Client: The target is the bacterial endoribonuclease YbeY: MKLVIQNVSGQRLPGKTSAILNKIFNKFFSKKLKEITVRFVSDRQMIELNGQFKNKKYSTDVLAFDSGDIAVCIDAAKRQCRELKHSLRRELLHLAVHGLLHIEGMSDDTEKKRELMNIKTEKLLDASASR

My starting antibody Fv, numbered sequentially along each chain, is: VH: EVQLVQSGAEVKKPGASVKVSCKASGYIFTGHYMYWVRQAPGQGLEWIGEINVEDLKTNFNEKFKSRATLTVDTSTSTAYLELSSLRSEDTAVYYCARLSFKAYWGQGTLVTVSS VL: DIQMTQSPSSLSASVGDRVTITCKASQNVDSWLAWFQQKPGKAPKGLIRSATILESGVPSRFSGSGSGTDFTLTISSLQPEDFATYYCQQAYNYPETFGQGTKVEIK

Folding the sequences together gives this model.
């Protein structure tokens, strides 16, 4: 039950992003998930990943793989946090937790399942501030 | 539950200033933007500006930029809008809002500017 | 500034009718568009975010569609509690702007 966090994007993460993500993982996921890697990537890196594995030629916000690898696009998070009207740190954590929930077995292939995943993600983020 | 509770109605003379408060509860105050919107009587909604409570950066509608100040007090989870050099056309209901994922609005604060 | 134009400005409809409200942006706003409902004397209430995503707790008779410059809010079967004014809002560029509103009245 190990979380590895890597920032290969060439951009600085907001302070405490990794520490909070580790806290969330240890509190809510470490008994269910084994070796998980969360990698923060750029648009260019995400386009390459999406093209290689999804046959798409554009960036996306998060990709989660059955191998336990999660890629979170910092550039997408920067755009989305303005639209979503919350902090960049909160958006990065949201996308990473969304990836963790996918690997755990949740799906978002219907509107109701997507809303349940969003609700659970938000609850986990809010609970990480307690203690 | 998320709540945004605003200060009470105010009556001001032209040229005065007003400071409206918005006390937040039920969520992580520093994880979200706080928005300010106003609505003149019988009119639509007008965006005043926003503050990112994490880094304190602000963006304003240019119309208000020289007269409006957005601040926060994280120890009380309270946001403030101060609007100076008031004119009669500033008579409106002023709202604070947290708009991320699910929108939450304060109850509104009526500011009346009359001589 | 990006101007948001709603059509119609007002409408009357019967319970059970399908109601469609449009919002046109003067420039591309991608999917950075929200819809709000406001009843007289009340604060606005969020309905749709990101053009198409229904907020939690909003009845499924509400739906949003569109991207770029042309957006639609649809109420598939109007209910008595849907009597309100509806606003669209873009957050793509500063200043953020609202449409002028669409008043929905029940016959």
């Amino acid at each position: 039950m190990k979380l590895v966090i890597q920032n290969v994007s060439g951009q600085r993460l907001p302070g405490k992003t990794s520490a909070i993500l580790n806290k969330i993982f240890n509190k809510f996921f470490s008994k269910k998930l084994k070796e998980i890697t969360v990698r923060f990537v750029s648009d260019r890196q995400m386009i390459e990943l999406n093209g290689q594995f999804k046959n798409k030629k554009y960036s996306t916000d998060v990709l989660a793989f059955d191998s336990g690898d999660i890629a979170v696009c910092i550039d997408a998070a920067k755009r989305q946090c303005r639209e979503l009207k919350h902090s960049l740190r909160r958006e990065l954590l949201h996308l990473a937790v969304h990836g963790l929930l996918h690997i755990e077995g949740m799906s978002d292939d219907t509107e109701k399942k997507r809303e349940l995943m969003n609700i659970k993600t938000e609850k986990l983020l809010d609970a990480s501030a307690s203690r | 539950e998320v709540q945004l509770v605003q200060s009470g109605a105010e009556v001001k003379k032209p040229g005065a200033s007003v400071k409206v408060s918005c006390k937040a509860s039920g969520y992580i105050f520093t994880g979200h933007y706080m928005y300010w919107v106003r609505q003149a009587p019988g009119q639509g909604l007008e965006w005043i500006g926003e503050i990112n409570v994490e880094d304190l950066k602000t963006n304003f509608n240019e119309k208000f930029k020289s007269r409006a100040t957005l601040t926060v007090d994280t120890s009380t989870s309270t946001a403030y809008l101060e609007l100076s050099s008031l004119r009669s056309e500033d008579t409106a209901v002023y709202y604070c809002a947290r708009l991320s994922f699910k929108a939450y609005w304060g109850q509104g604060t009526l500011v009346t500017v009359s001589s | 500034d990006i101007q948001m134009t709603q059509s119609p400005s007002s409408l009357s409809a019967s319970v059970g009718d399908r109601v469609t409200i449009t919002c046109k942006a003067s420039q591309n706003v991608d999917s950075w568009l929200a819809w709000f409902q406001q009843k007289p004397g009340k604060a606005p209430k969020g309905l749709i975010r990101s053009a198409t995503i229904l907020e939690s707790g909003v009845p499924s008779r509400f739906s949003g569609s569109g991207s770029g410059t042309d957006f639609t809010l649809t109420i598939s079967s109007l209910q008595p509690e849907d009597f309100a004014t509806y606003y669209c809002q873009q957050a793509y560029n500063y200043p953020e702007t609202f449409g002028q509103g669409t008043k929905v009245e029940i016959k």

Where does it sit?

Consultant: Mainly on the target's K85–H86–S87 loop and nearby helices. All structures here are computed, and each substitution's effect is inferred from a structure predictor's rating of the interface, not measured.

Client: What about heavy-chain Y33F with light-chain S50R/A91D/E96G? Y33 rests against target K85 and H86, E96 salt-bridges K85, and the others make no steady contact.

Consultant: It ranks about level, so the start remains the current lead. F33 keeps the tyrosine's contacts, and D91 takes over the salt bridge, which may offset losing E96.

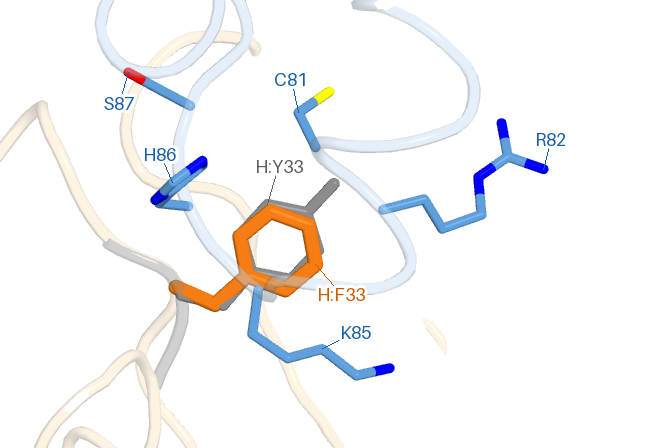
Heavy-chain Y33F beside target K85 and H86, with the old side chain gray, the new one orange and the target's residues blue. Each close-up shows one of several predicted models, with close polar atoms joined by dashes; the discussion ignores those that don't recur across predictions.

Client: And heavy-chain Y33E/L99Q/S100D with light-chain S50F? Besides Y33, only S100 has a steady contact, against target K85.

Consultant: Predicted affinity is far lower, and no reliable pose emerges. Losing the ring at 33 may contribute, but the substitutions cannot be separated.

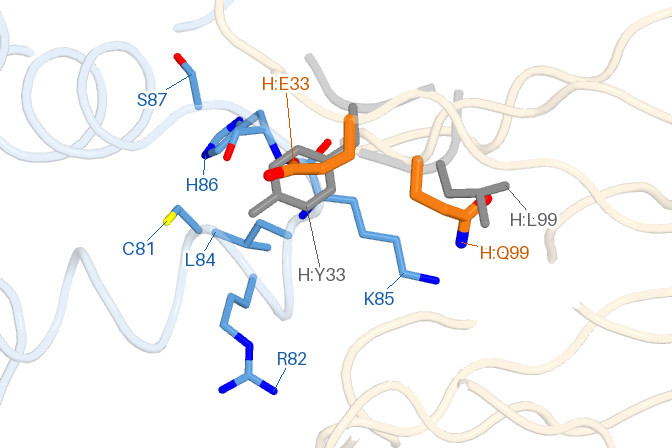
Heavy-chain Y33E/L99Q overlaid on the earlier design's pose, near target L84, K85 and H86.

Client: Heavy-chain G31Y? This CDR-H1 glycine forms a backbone hydrogen bond with target S87.

Consultant: The ranking hardly moves, so the glycine stays. Y31 keeps that bond and leans on target R90, but heavy-chain H32 loses its hydrogen bond to R90, perhaps an even trade.

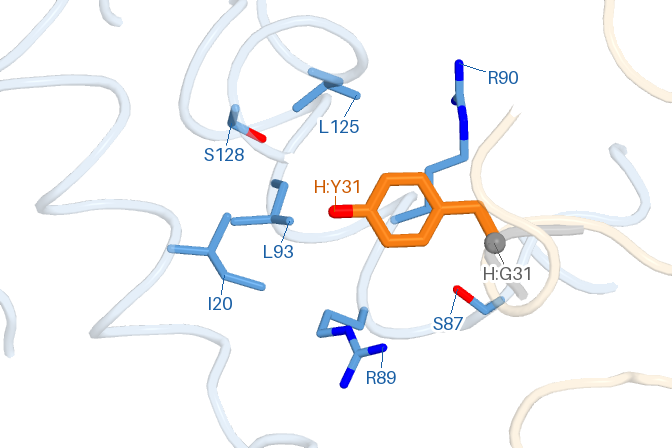
Heavy-chain G31Y with target S87, R89 and R90.

Client: Heavy-chain H32Y/L99T/S100G/F101L? H32 contacts target H86 and R90, S100 meets K85, F101 meets E122, and L99 has no steady partner.

Consultant: This variant is predicted to bind much worse, and its placement is too uncertain to read contacts. Changing neighboring CDR-H3 residues together might reshape that loop.

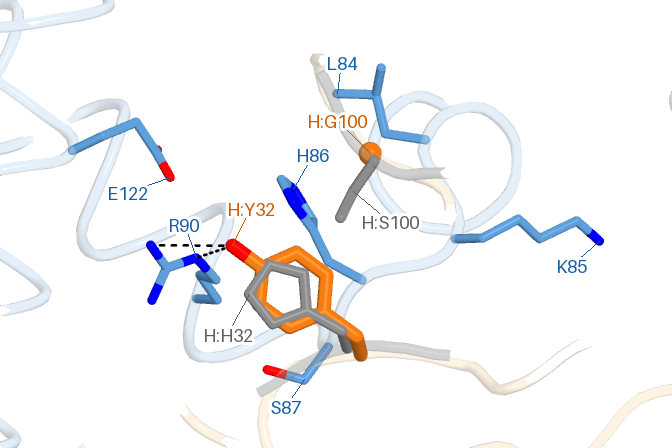
Heavy-chain H32Y/S100G near target K85, H86 and R90.

Client: Heavy-chain T30Y? The threonine only grazes target S87.

Consultant: It ranks better and becomes the current lead. The longer tyrosine reaches target S130, lying against it and hydrogen-bonding to its backbone. Heavy-chain S100 also trades its K85 contact for hydrogen bonds to target L84 and H86, so the gain may be partly indirect.

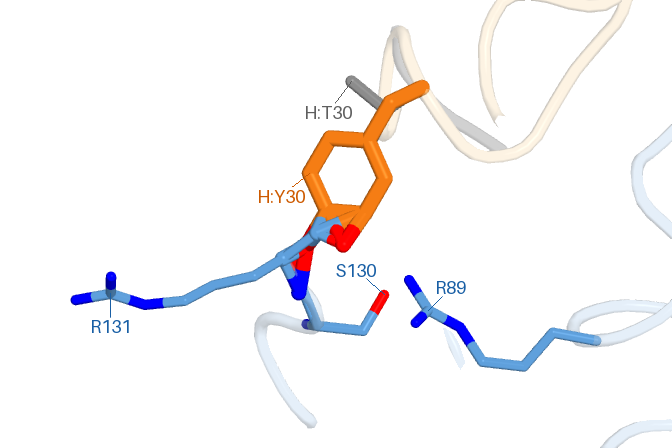
Heavy-chain T30Y with target R89, S130 and R131.

Client: Then heavy-chain S100F, replacing the serine that bonds to L84 and H86?

Consultant: Predicted affinity is essentially unchanged, and the serine stays. F100 keeps the backbone bond to target L84 and covers L84, H86 and E122. However, heavy-chain F101 loses H86 and E122, so one ring seems merely to replace another.

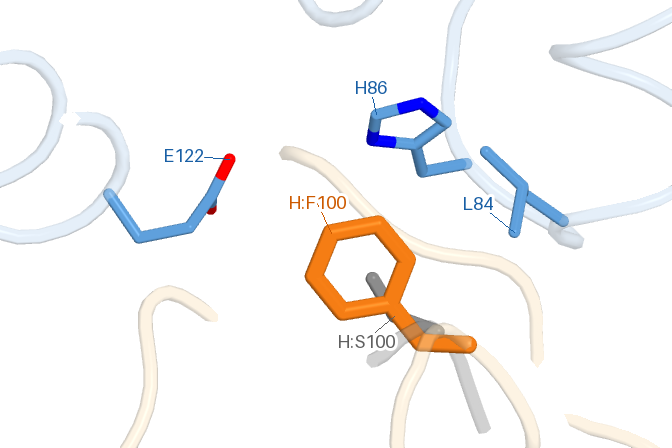
Heavy-chain S100F among target L84, H86 and E122.

Client: Light-chain Q89W? This CDR-L3 glutamine has no steady target contact.

Consultant: It is far inferior by the score and yields no dependable pose. Tryptophan may be hard to accommodate among these neighbors, though no contacts show why.

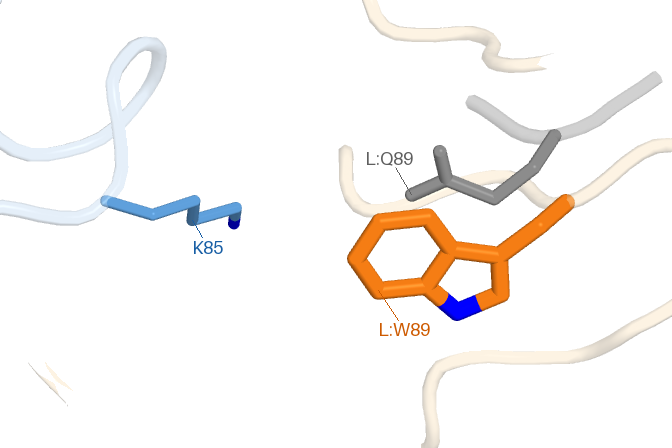
Light-chain Q89W near target K85.

Client: What about heavy-chain Y30V/G31D with light-chain Q89W/A91S? Y30 holds target S130, the backbones of G31 and A91 bond to S87 and R82 respectively, and Q89 has no partner.

Consultant: This variant is predicted to bind far better and becomes the current lead. D31 adds salt bridges to target R89 and R90, an acid suiting that basic patch. W89 lies against target K85 and S91 hydrogen-bonds to it, while heavy-chain E50 loses its K85 salt bridge and V30 gives up S130. No single substitution can take the credit, but W89's effect evidently depends on its company.

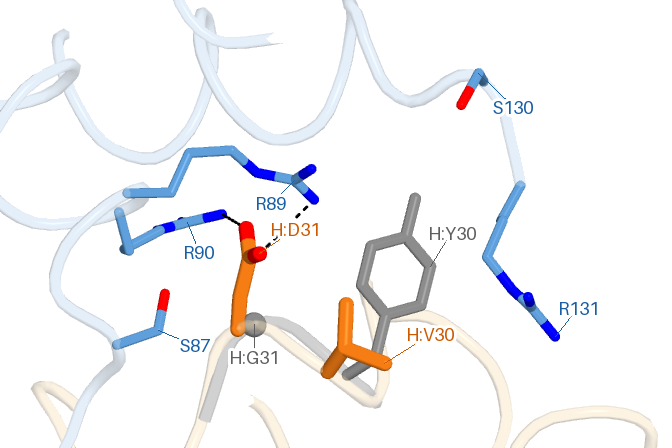
Heavy-chain Y30V/G31D with target S87, R89, R90 and S130.

Client: Heavy-chain L99F with light-chain W32Y/I53E/Y92T? L99 brushes target K85, W32 covers R82 and E83, I53 skims E111 and E115, and Y92's backbone bonds to R82.

Consultant: It ranks worse and is set aside. F99 gains packing on K85, but Y32 and T92 both lose R82, and E53 puts an acid near E111. Reduced contact and charge repulsion are both plausible causes.

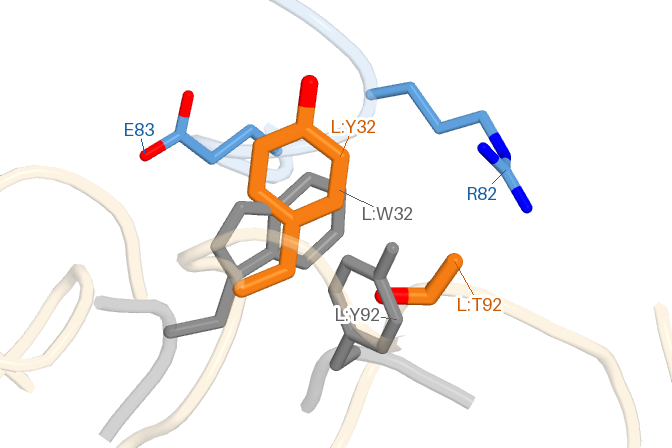
Light-chain W32Y/Y92T beside target R82 and E83.

Client: Heavy-chain V30W/Y33N/F101T with light-chain W32R? V30 is peripheral, Y33 sits on target K85 and H86, F101 on N118, I119 and E122, and W32 on R82 and E83.

Consultant: The set is expected to reduce affinity sharply, and the model cannot place it convincingly. Stripping several aromatic rings from the interface probably removes too much packing.

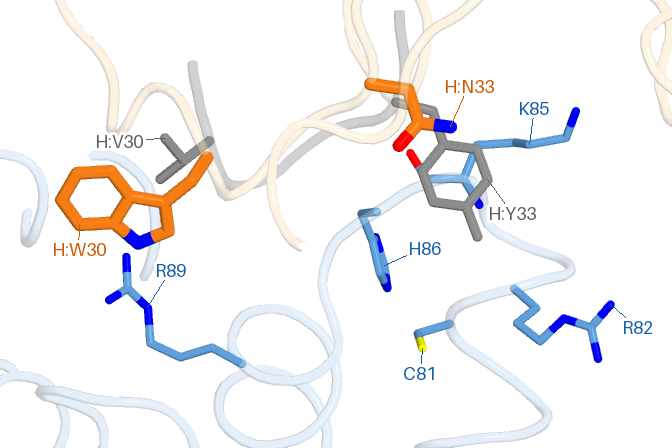
Heavy-chain V30W/Y33N near target R82, K85, H86 and R89.

Client: Light-chain Y94F? The tyrosine lies against target R82 and hydrogen-bonds to it.

Consultant: Predicted affinity is higher, making this the current lead. F94 keeps the packing without the hydrogen bond, and heavy-chain Y33 now reaches R82 too. Dropping the hydroxyl may let the arginine settle against both rings.

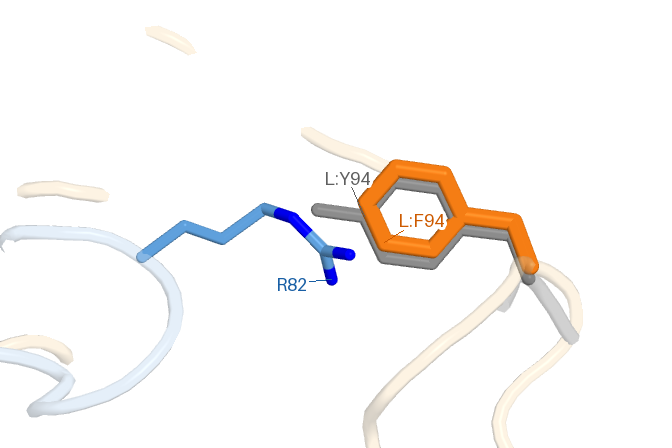
Light-chain Y94F beside target R82.

Client: Heavy-chain Y33V? That ring now spans target R82, K85 and H86.

Consultant: The variant is inferior by the score, so the tyrosine stays. V33 retains K85, backbone bond included, but loses R82 and H86, and heavy-chain F101 slips off target N118 and I119. Valine seems too short to span the site.

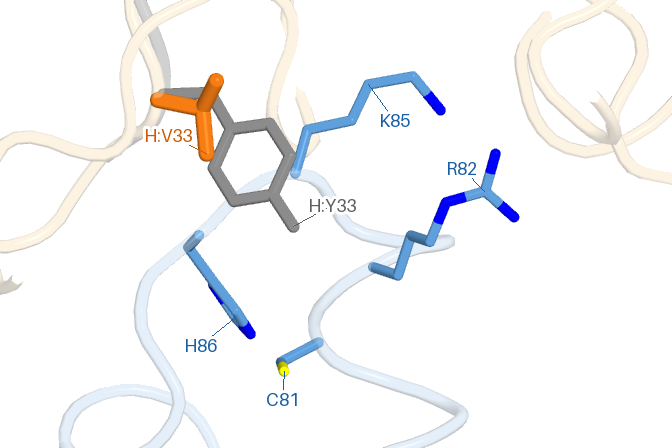
Heavy-chain Y33V with target R82, K85 and H86.

Client: Light-chain R49K? This framework arginine salt-bridges target E115.

Consultant: The two rank alike, and arginine is retained. Lysine makes the same salt bridge, suggesting that either positive side chain serves.

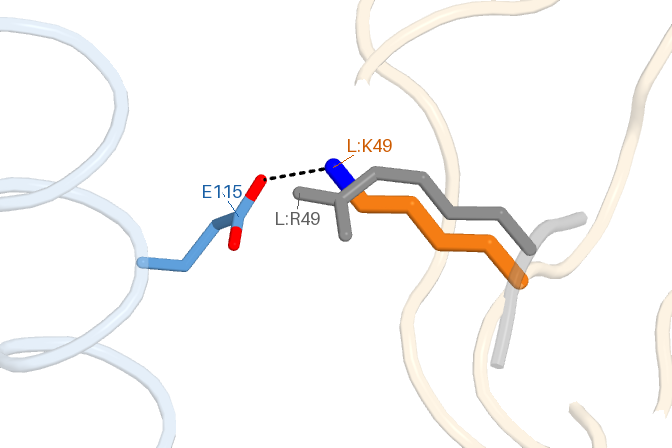
Light-chain R49K beside target E115.

Client: Heavy-chain N52D/F101M with light-chain S91T/F94V? N52 grazes target S87, F101 covers N118, I119 and E122, S91 bonds to R82 and K85, and F94 rests on R82.

Consultant: It is predicted to bind worse and is not kept. M101 holds only E122, and V94 scarcely reaches R82. T91 preserves the serine's bonds and D52 remains marginal, so the lost rings are the likelier cause, although light-chain W89 also leaves K85.

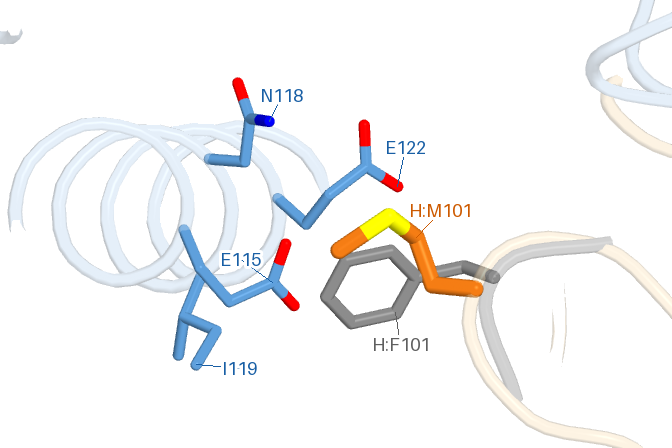
Heavy-chain F101M near target N118, I119 and E122.

Client: Light-chain S91I? The serine bonds to target K85 through its hydroxyl and to R82 through its backbone.

Consultant: It ranks far worse. I91 presses against K85 but makes neither bond, and light-chain W89 and Y92 lose K85 and R82 respectively. Heavy-chain E50 and light-chain E96 regain salt bridges to K85, apparently without compensating. A bulky nonpolar group probably crowds this spot.

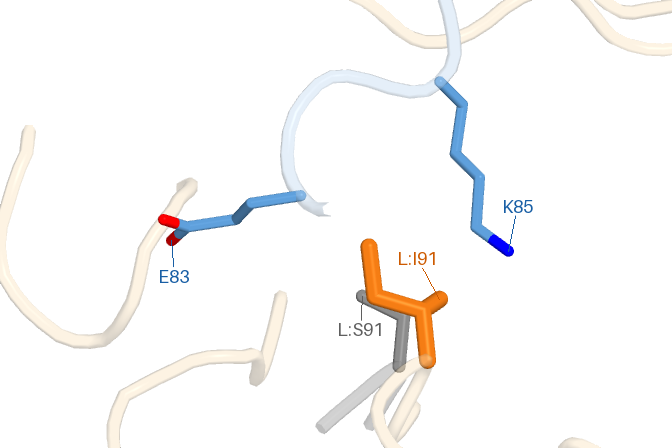
Light-chain S91I beside target E83 and K85.

Client: Which design is best overall?

Consultant: The one carrying heavy-chain T30V/G31D and light-chain Q89W/A91S/Y94F. It ranks far better than the start and has a confidently predicted interface: VH: EVQLVQSGAEVKKPGASVKVSCKASGYIFVDHYMYWVRQAPGQGLEWIGEINVEDLKTNFNEKFKSRATLTVDTSTSTAYLELSSLRSEDTAVYYCARLSFKAYWGQGTLVTVSS VL: DIQMTQSPSSLSASVGDRVTITCKASQNVDSWLAWFQQKPGKAPKGLIRSATILESGVPSRFSGSGSGTDFTLTISSLQPEDFATYYCWQSYNFPETFGQGTKVEIK

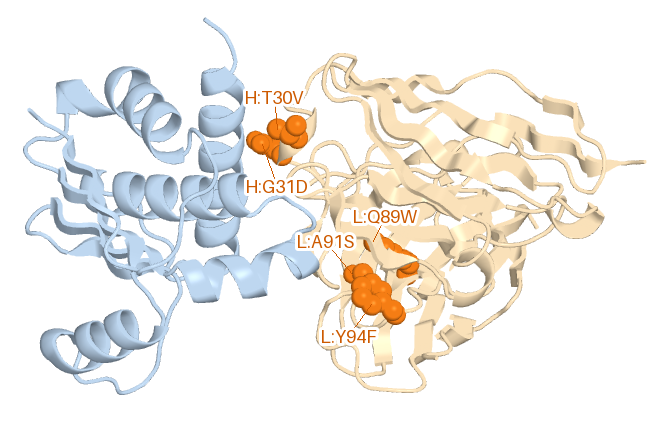
The whole final complex, with the target pale blue, the binder pale orange and side chains that differ from the start as orange spheres.

Client: So what does this target want from a binder?

Consultant: The predictions favor enclosing target R82 and K85 with aromatic rings, at heavy-chain 33 and light-chain 32, 89 and 94, plus a small hydrogen-bonding residue at light-chain 91. They also favor an acid at heavy-chain 31 facing target R89 and R90, phenylalanine at heavy-chain 101 against the N118–E122 helix, and a positive charge at light-chain 49 for target E115. Several of these preferences rest on grouped substitutions.

They argue against valine at heavy-chain 33, isoleucine at light-chain 91, and light-chain W89 introduced alone. More tentatively, avoid shrinking the other rings or placing an acid near target E111.